# Shaping a minibinder against MamA

A phenylalanine juts from a helix of MamA, a magnetosome protein of Magnetospirillum gryphiswaldense, and meets both helices of a 92-residue minibinder. All structures and outcomes here are computed, and none has been checked by experiment.

Target sequence: MSSKPSNMLDEVTLYTHYGLSVAKKLGANMVDAFRSAFSVNDDIRQVYYRDKGISHAKAGRYSEAVVMLEQVYDADAFDVEVALHLGIAYVKTGAVDRGTELLERSIADAPDNIKVATVLGLTYVQVQKYDLAVPLLVKVAEANPVNFNVRFRLGVALDNLGRFDEAIDSFKIALGLRPNEGKVHRAIAYSYEQMGSHEEALPHFKKANELDERSAV

Starting binder: NEELEKEIKDLEETLKQFEKMEEFAEKRLKEAAVLKSIEADYAEEERKSENAERNELLDKEFEAYVKFLKELKKILKKLIKAVKELIKALKS

Modelled complex:
Amino acid sequence: MSSKPSNMLDEVTLYTHYGLSVAKKLGANMVDAFRSAFSVNDDIRQVYYRDKGISHAKAGRYSEAVVMLEQVYDADAFDVEVALHLGIAYVKTGAVDRGTELLERSIADAPDNIKVATVLGLTYVQVQKYDLAVPLLVKVAEANPVNFNVRFRLGVALDNLGRFDEAIDSFKIALGLRPNEGKVHRAIAYSYEQMGSHEEALPHFKKANELDERSAV
Amino acid sequence: NEELEKEIKDLEETLKQFEKMEEFAEKRLKEAAVLKSIEADYAEEERKSENAERNELLDKEFEAYVKFLKELKKILKKLIKAVKELIKALKS
């Protein structure tokens, strides 16, 4: 049943193997405990970076927002608030492709978010994706009808798609909001020229030139 | 003898995991130092914001997180040293 170690050396060898077995199990348990502690405490880190990053983004501190939100953004555990604010911050800091990707994903999850639609729609105009810009900017213009920049950029997108009559309608609304914008008069004139409506274009070219002369003084 | 070699190999794997955990803690501490530098520039605005109570709570919790990383790193350094010495003794 039981056999005694034959001498002191055998006893020391047996206790050494027993001690190693205990040390091995203790080490594995400590690894598991440390992993659990890291996981629990990483939640504190993620809440902090998320909250501070979003706070920076809302305050217009976009470079600071990128630094913090990049640390907590996870494509596999998609957080719409992180993606929204990081996407805006990327666009505002010149990382337009990265920002566009995040905003596209954010709009898919929240199609009625006007802030996302505004930034993404204007970004699509900037990157010449006019067919994607128009439906977003139409929605934004309906929600915020007095936004000059949205109306003007909607007109630009429609003009580039060859929808010149719709572009002129959008530009005229923009002109109603800011009557003395020479660039809007020129945009209307160029759209009329594309339609072959040269007589309608001339007064707008003339007005744009007059406004340019005023601002040059 | 074979069993002893297996125990040493298992200890060496545990050592590698402790070393990776220490490196991870150091990386997180370096990240926290960068963030702390950024937040120092805006500390005045954060105290005056309507969310001042929330910001103070988050700062306190984050300080506790940083202290956790520092203490964990100290413990891991001691464990790494102890396991290295044990492995050396067993191979001699």

Each candidate adds substitutions to the template, the best design so far. Substitutions are always in the binder, and target residues are marked as MamA's.

## The central patch and its flanks

What happens with M21F and L35A, where the methionine lies against MamA's V31, F34, R35 and F38, and the leucine against its Y48, Y49 and M68? Predicted affinity increases, and this candidate becomes the template. F21 keeps the same neighbors, while A35 lets go of MamA's Y48. A rigid ring may suit the aromatic patch better than a flexible chain, though either substitution could be responsible.

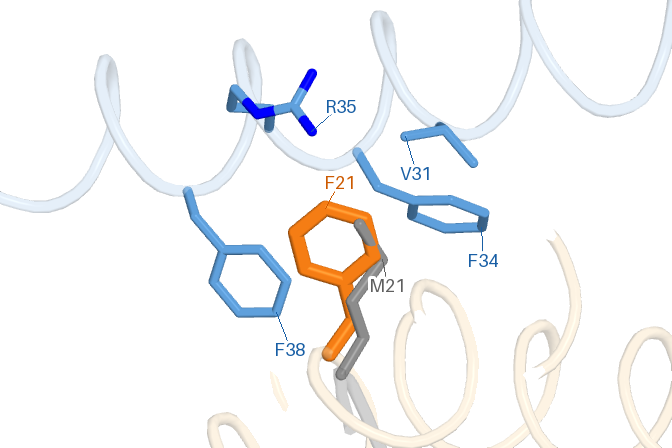
M21F beside MamA's V31, F34, R35 and F38, with the old side chain gray, the new one orange and target residues blue. Only one of the repeated predictions is pictured each time, with dashes for its possible hydrogen bonds; a bond that most other predictions lack is treated as absent in the text.

Binder R54 forms a salt bridge with MamA's D51, and I75 now touches MamA's F34, so what do R54Y and I75V do? They are predicted to be neutral, and the template stays. Y54 hydrogen-bonds to the aspartate and rests against it, perhaps offsetting the lost bridge, and V75 still reaches the phenylalanine.

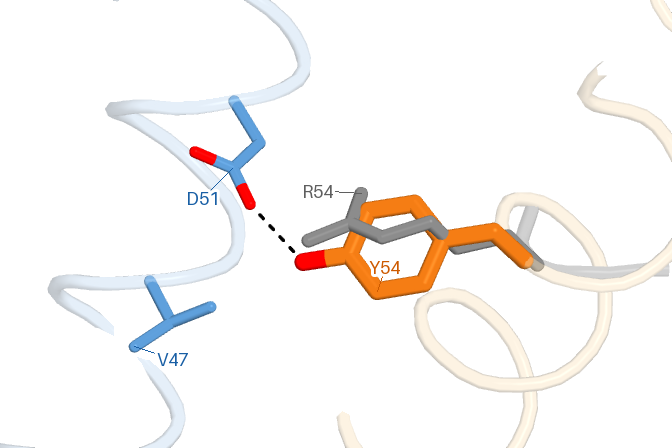
R54Y with MamA's V47 and D51.

How about E7A, F18L and I75E? E7 touches MamA's L20 and pairs with its K24, F18 covers MamA's M30, V31 and F34, and I75 meets that same F34. The candidate ranks about the same and is set aside. A7 loses the salt bridge, L18 keeps MamA's V31 and F34, and E75 only grazes the ring. Leucine probably preserves enough hydrophobic contact at position 18.

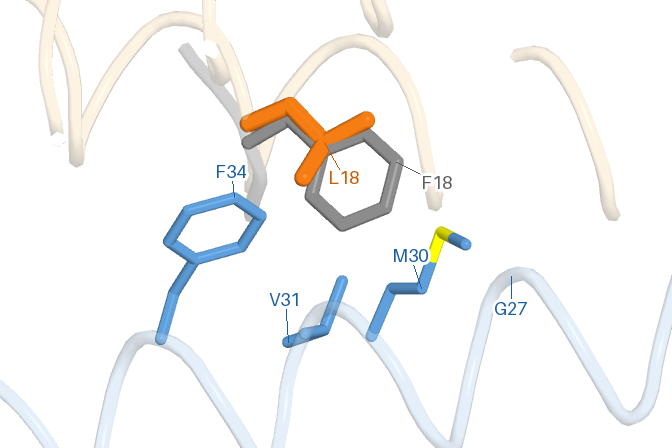
F18L among MamA's G27, M30, V31 and F34.

What follows from T14I, E61N and L86I, given that T14 sits on MamA's G27, while E61 and L86 merely brush MamA's I44 and A23, respectively? The result ranks slightly better and becomes the template. I14 reaches MamA's K24 as well as G27, N61 stays marginal, and I86 has no lasting contact. Glycine leaves room on a helix surface that isoleucine may fill, although this substitution is not tested alone.

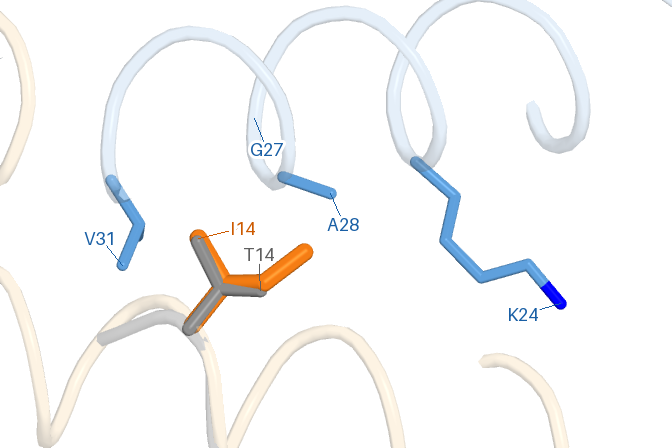
T14I near MamA's K24, G27, A28 and V31.

Do N1D, D10E and L90A matter? N1 has no stable partner, D10 pairs with MamA's K24, and L90 touches MamA's L20. Predicted affinity is essentially unchanged, as is the template. E10 keeps the salt bridge and A90 still meets the leucine, which may explain the tie.

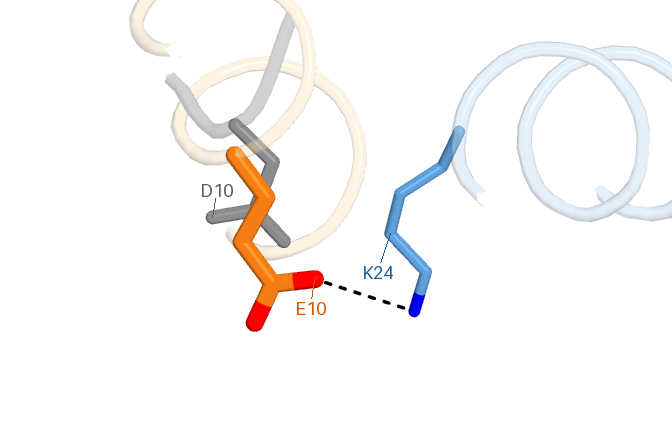
D10E beside MamA's K24.

## Along the two binder helices

What comes of A25W, L58W and D59Y? A25 faces MamA's F38, L58 lies against MamA's V47, Y48, D51 and K52, and D59 pairs with that lysine. This candidate is expected to be a far weaker binder and is dropped. It cannot be placed reliably on the target, so its contacts are unknown. The large rings may crowd the interface, and tyrosine cannot supply the lost charge.

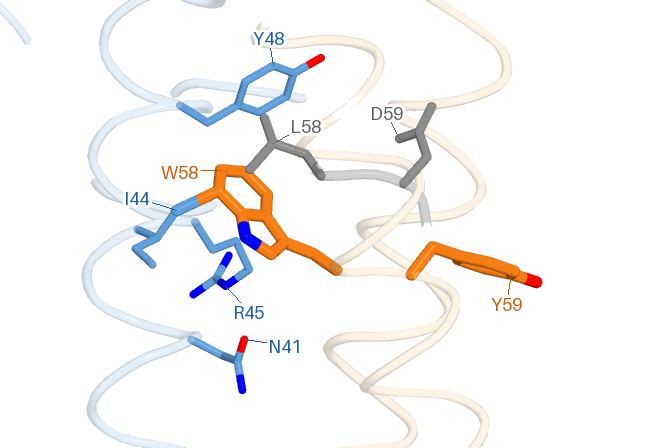
L58W and D59Y with MamA's N41, I44, R45 and Y48, the old binder overlaid on the new pose.

With I14 on MamA's K24 and G27, F18 on MamA's M30, V31 and F34, and L69 on MamA's F38, how do I14M, F18R and L69W fare? Predicted affinity decreases sharply, and the template stands. No dependable pose emerges. Burying arginine's charge in a hydrophobic patch is a plausible cause, but the other substitutions may contribute.

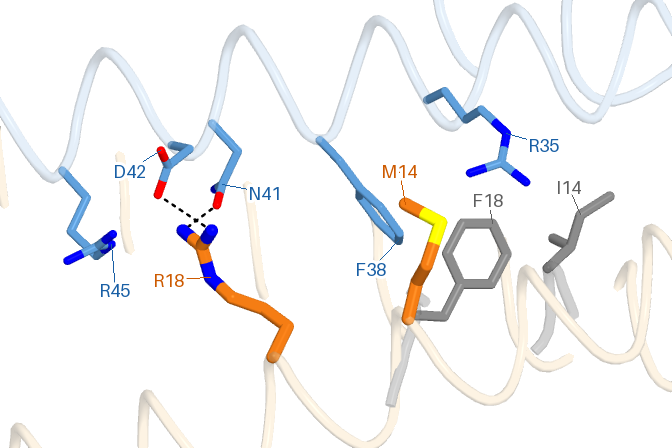
F18R and I14M with MamA's R35, F38, N41, D42 and R45, the old binder overlaid on the new pose.

What if F18D, on that same patch, accompanies A35Y, where alanine touches MamA's Y49 and M68? The pair is predicted to be strongly deleterious and is not kept. The binder's placement is uncertain. Aspartate is costly to remove from water, and tyrosine may be too large for its slot.

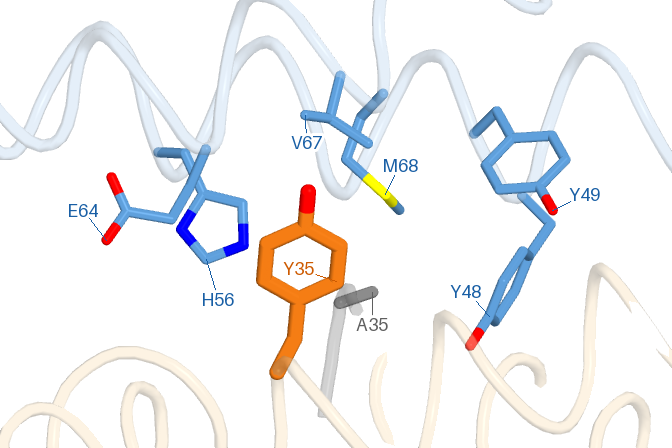
A35Y amid MamA's Y48, Y49, H56, E64, V67 and M68.

Where do I14S, F18Y and F62L lead? I14 covers MamA's K24 and G27, F18 the hydrophobic patch, and F62 MamA's Y48 and Y49. The candidate ranks far worse and is discarded. Without a trustworthy pose, one can only suspect a buried hydroxyl at 18 or reduced packing at 14 and 62.

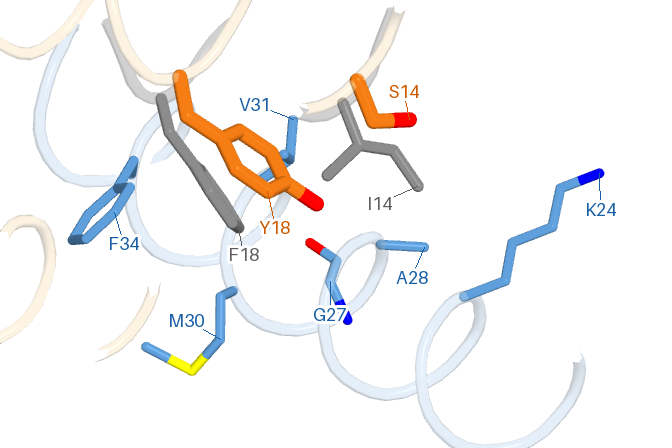
F18Y and I14S near MamA's K24, G27, A28, M30, V31 and F34.

And E7Y, Y65L and L76I? E7 contacts MamA's L20 and K24, Y65 rests on MamA's N41 and R45, and L76 on MamA's F34. A much weaker binder is expected, so the template remains. The pose is unresolved. Since an earlier candidate tolerates losing the E7 salt bridge, added bulk there or altered shape at 65 or 76 seems a likelier cause.

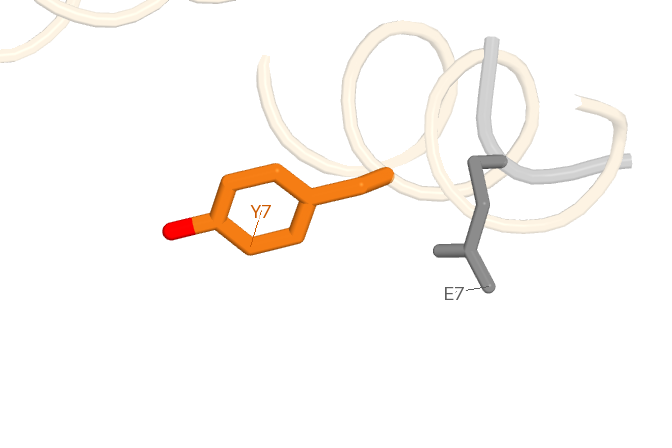
E7Y, with the old binder overlaid on the new pose and no target residue close enough to draw.

## The outer surface and the rim of the patch

Neither N1 nor K20 holds a contact with MamA, so what do N1D and K20E bring? They are predicted to be neutral and are left behind. The new residues also stay clear of the target, presumably leaving their charges in water.

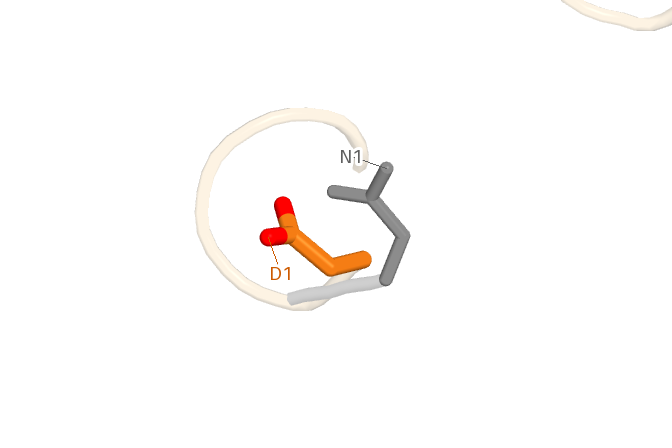
N1D, with no target residue close enough to draw.

What about F24L, D41K and L72A? F24 touches MamA's F38, D41 has no regular partner, and L72 meets MamA's F34 and F38. Predicted affinity increases slightly, making this the template. L24 and A72 both touch MamA's F38, and K41 stays free. Binder F68 regains that ring as L69 loses it, so the smaller side chains may let their neighbors settle differently.

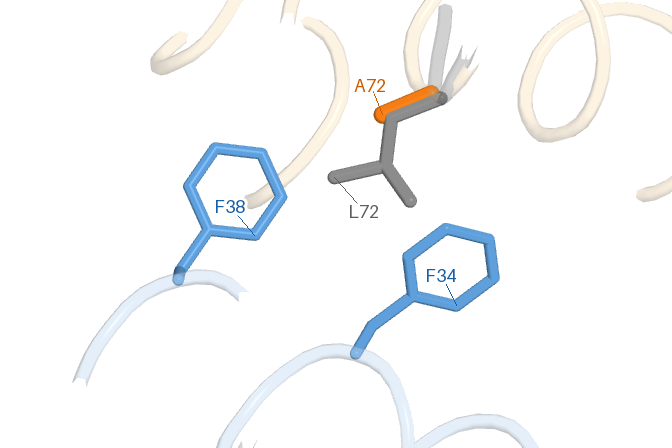
L72A beside MamA's F34 and F38.

## From the central patch toward the turn

How do F21Y, I38N and F68Y compare? F21 lies on MamA's F34, R35 and F38, I38 on MamA's H56, E64, V67 and M68, and F68 on MamA's A37, F38 and N41. The candidate ranks worse and is not adopted. Both tyrosines keep those neighbors, but N38 only skims MamA's V67. Lost hydrophobic packing is a likely reason, though the added hydroxyls could also cost something.

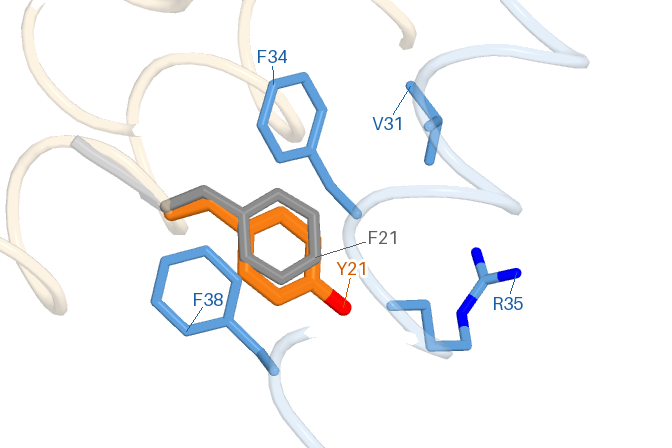
F21Y against MamA's V31, F34, R35 and F38.

What of I14V, A35H and I38G, at the positions touching MamA's K24 and G27, its Y49 and M68, and the surface around its V67, respectively? Predicted affinity decreases slightly, and the template holds. V14 keeps only MamA's G27, H35 retains alanine's partners, and G38 loses contact. Binder E31 gains a salt bridge with MamA's R45, which may soften the loss of packing.

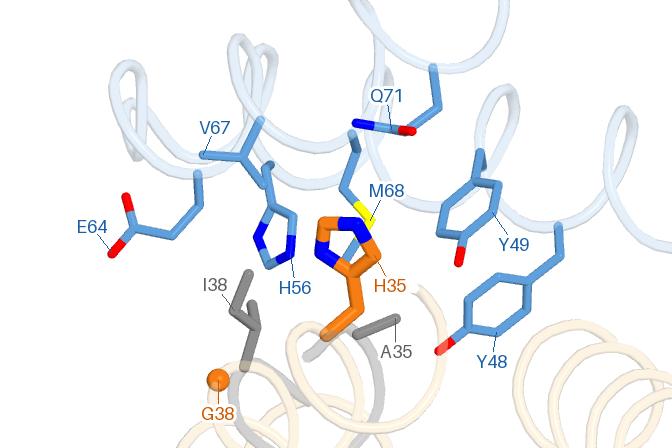
A35H and I38G with MamA's Y48, Y49, H56, E64, V67, M68 and Q71.

## The middle and ends of the helices

What happens when D10E, F21N and L90A alter the partners of MamA's K24, its aromatic patch and its L20, respectively? The combination ranks far worse and is dropped. The binder shifts: E10 keeps its salt bridge, N21 retains only MamA's F34, and A90 moves to MamA's L9. D10E and L90A are tolerated on an earlier template, which points toward the small, polar N21 as the cause.

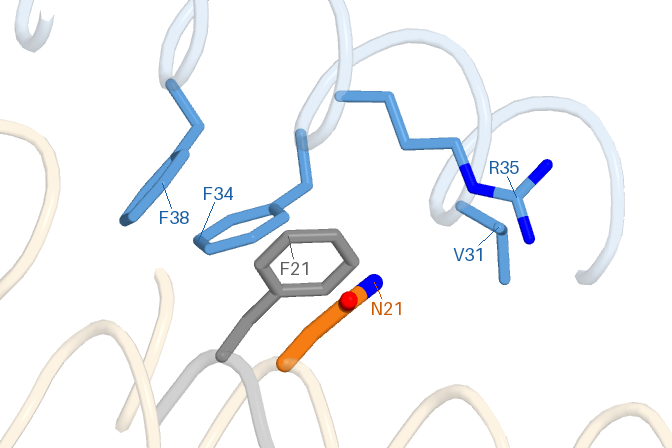
F21N with MamA's V31, F34, R35 and F38.

How do E22K, N61D and L90A play out, when E22 has no settled contact, N61 grazes MamA's I44, and L90 touches MamA's L20? They are predicted to be strongly deleterious, and the template is retained. In a shifted pose, K22 stays free, D61 brushes MamA's N41, and A90 just reaches MamA's L9. These contacts do not explain so large a drop.

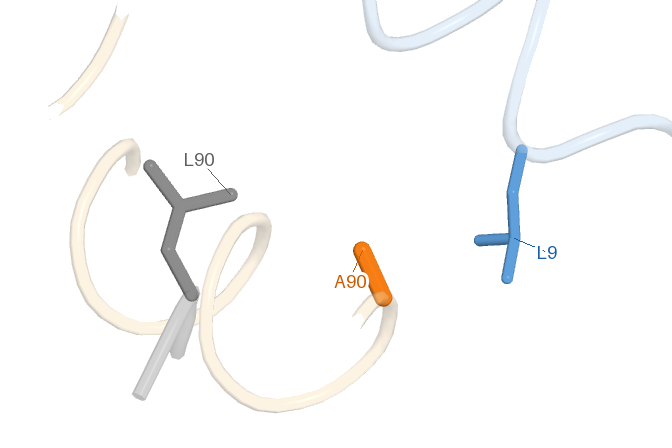
L90A near MamA's L9, the old binder overlaid on the new pose.

## The whole interface

The best design carries T14I, M21F, F24L, L35A, D41K, E61N, L72A and L86I. It ranks far better than the start, and its interface is predicted with confidence.

Final binder: NEELEKEIKDLEEILKQFEKFEELAEKRLKEAAVAKSIEAKYAEEERKSENAERNELLDKNFEAYVKFLKEAKKILKKLIKAVKEIIKALKS

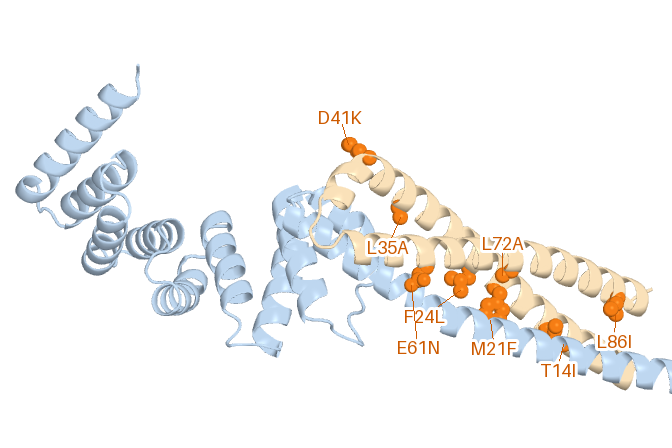
The final complex, with MamA pale blue, the binder pale orange and side chains that differ from the start as orange spheres.

The predictions favor a hydrophobic center over MamA's M30, V31, F34 and F38, with phenylalanine at binder position 21 and phenylalanine or leucine at 18. Smaller side chains suffice at 24 and 72. On the flanks, they favor isoleucine at 14 and 38 and alanine at 35. The best design also keeps the rings of F62 and Y65, acidic residues facing MamA's K24, K52 and R61, and arginine facing its D51, though the salt bridges from binder positions 7 and 54 appear dispensable.

Because the substitutions come in groups, the cautions are inferences. The predictions argue against charged or polar residues at 18 and 21, removing the hydrophobic side chain at 38, and putting large rings at 25, 58 and 59 together.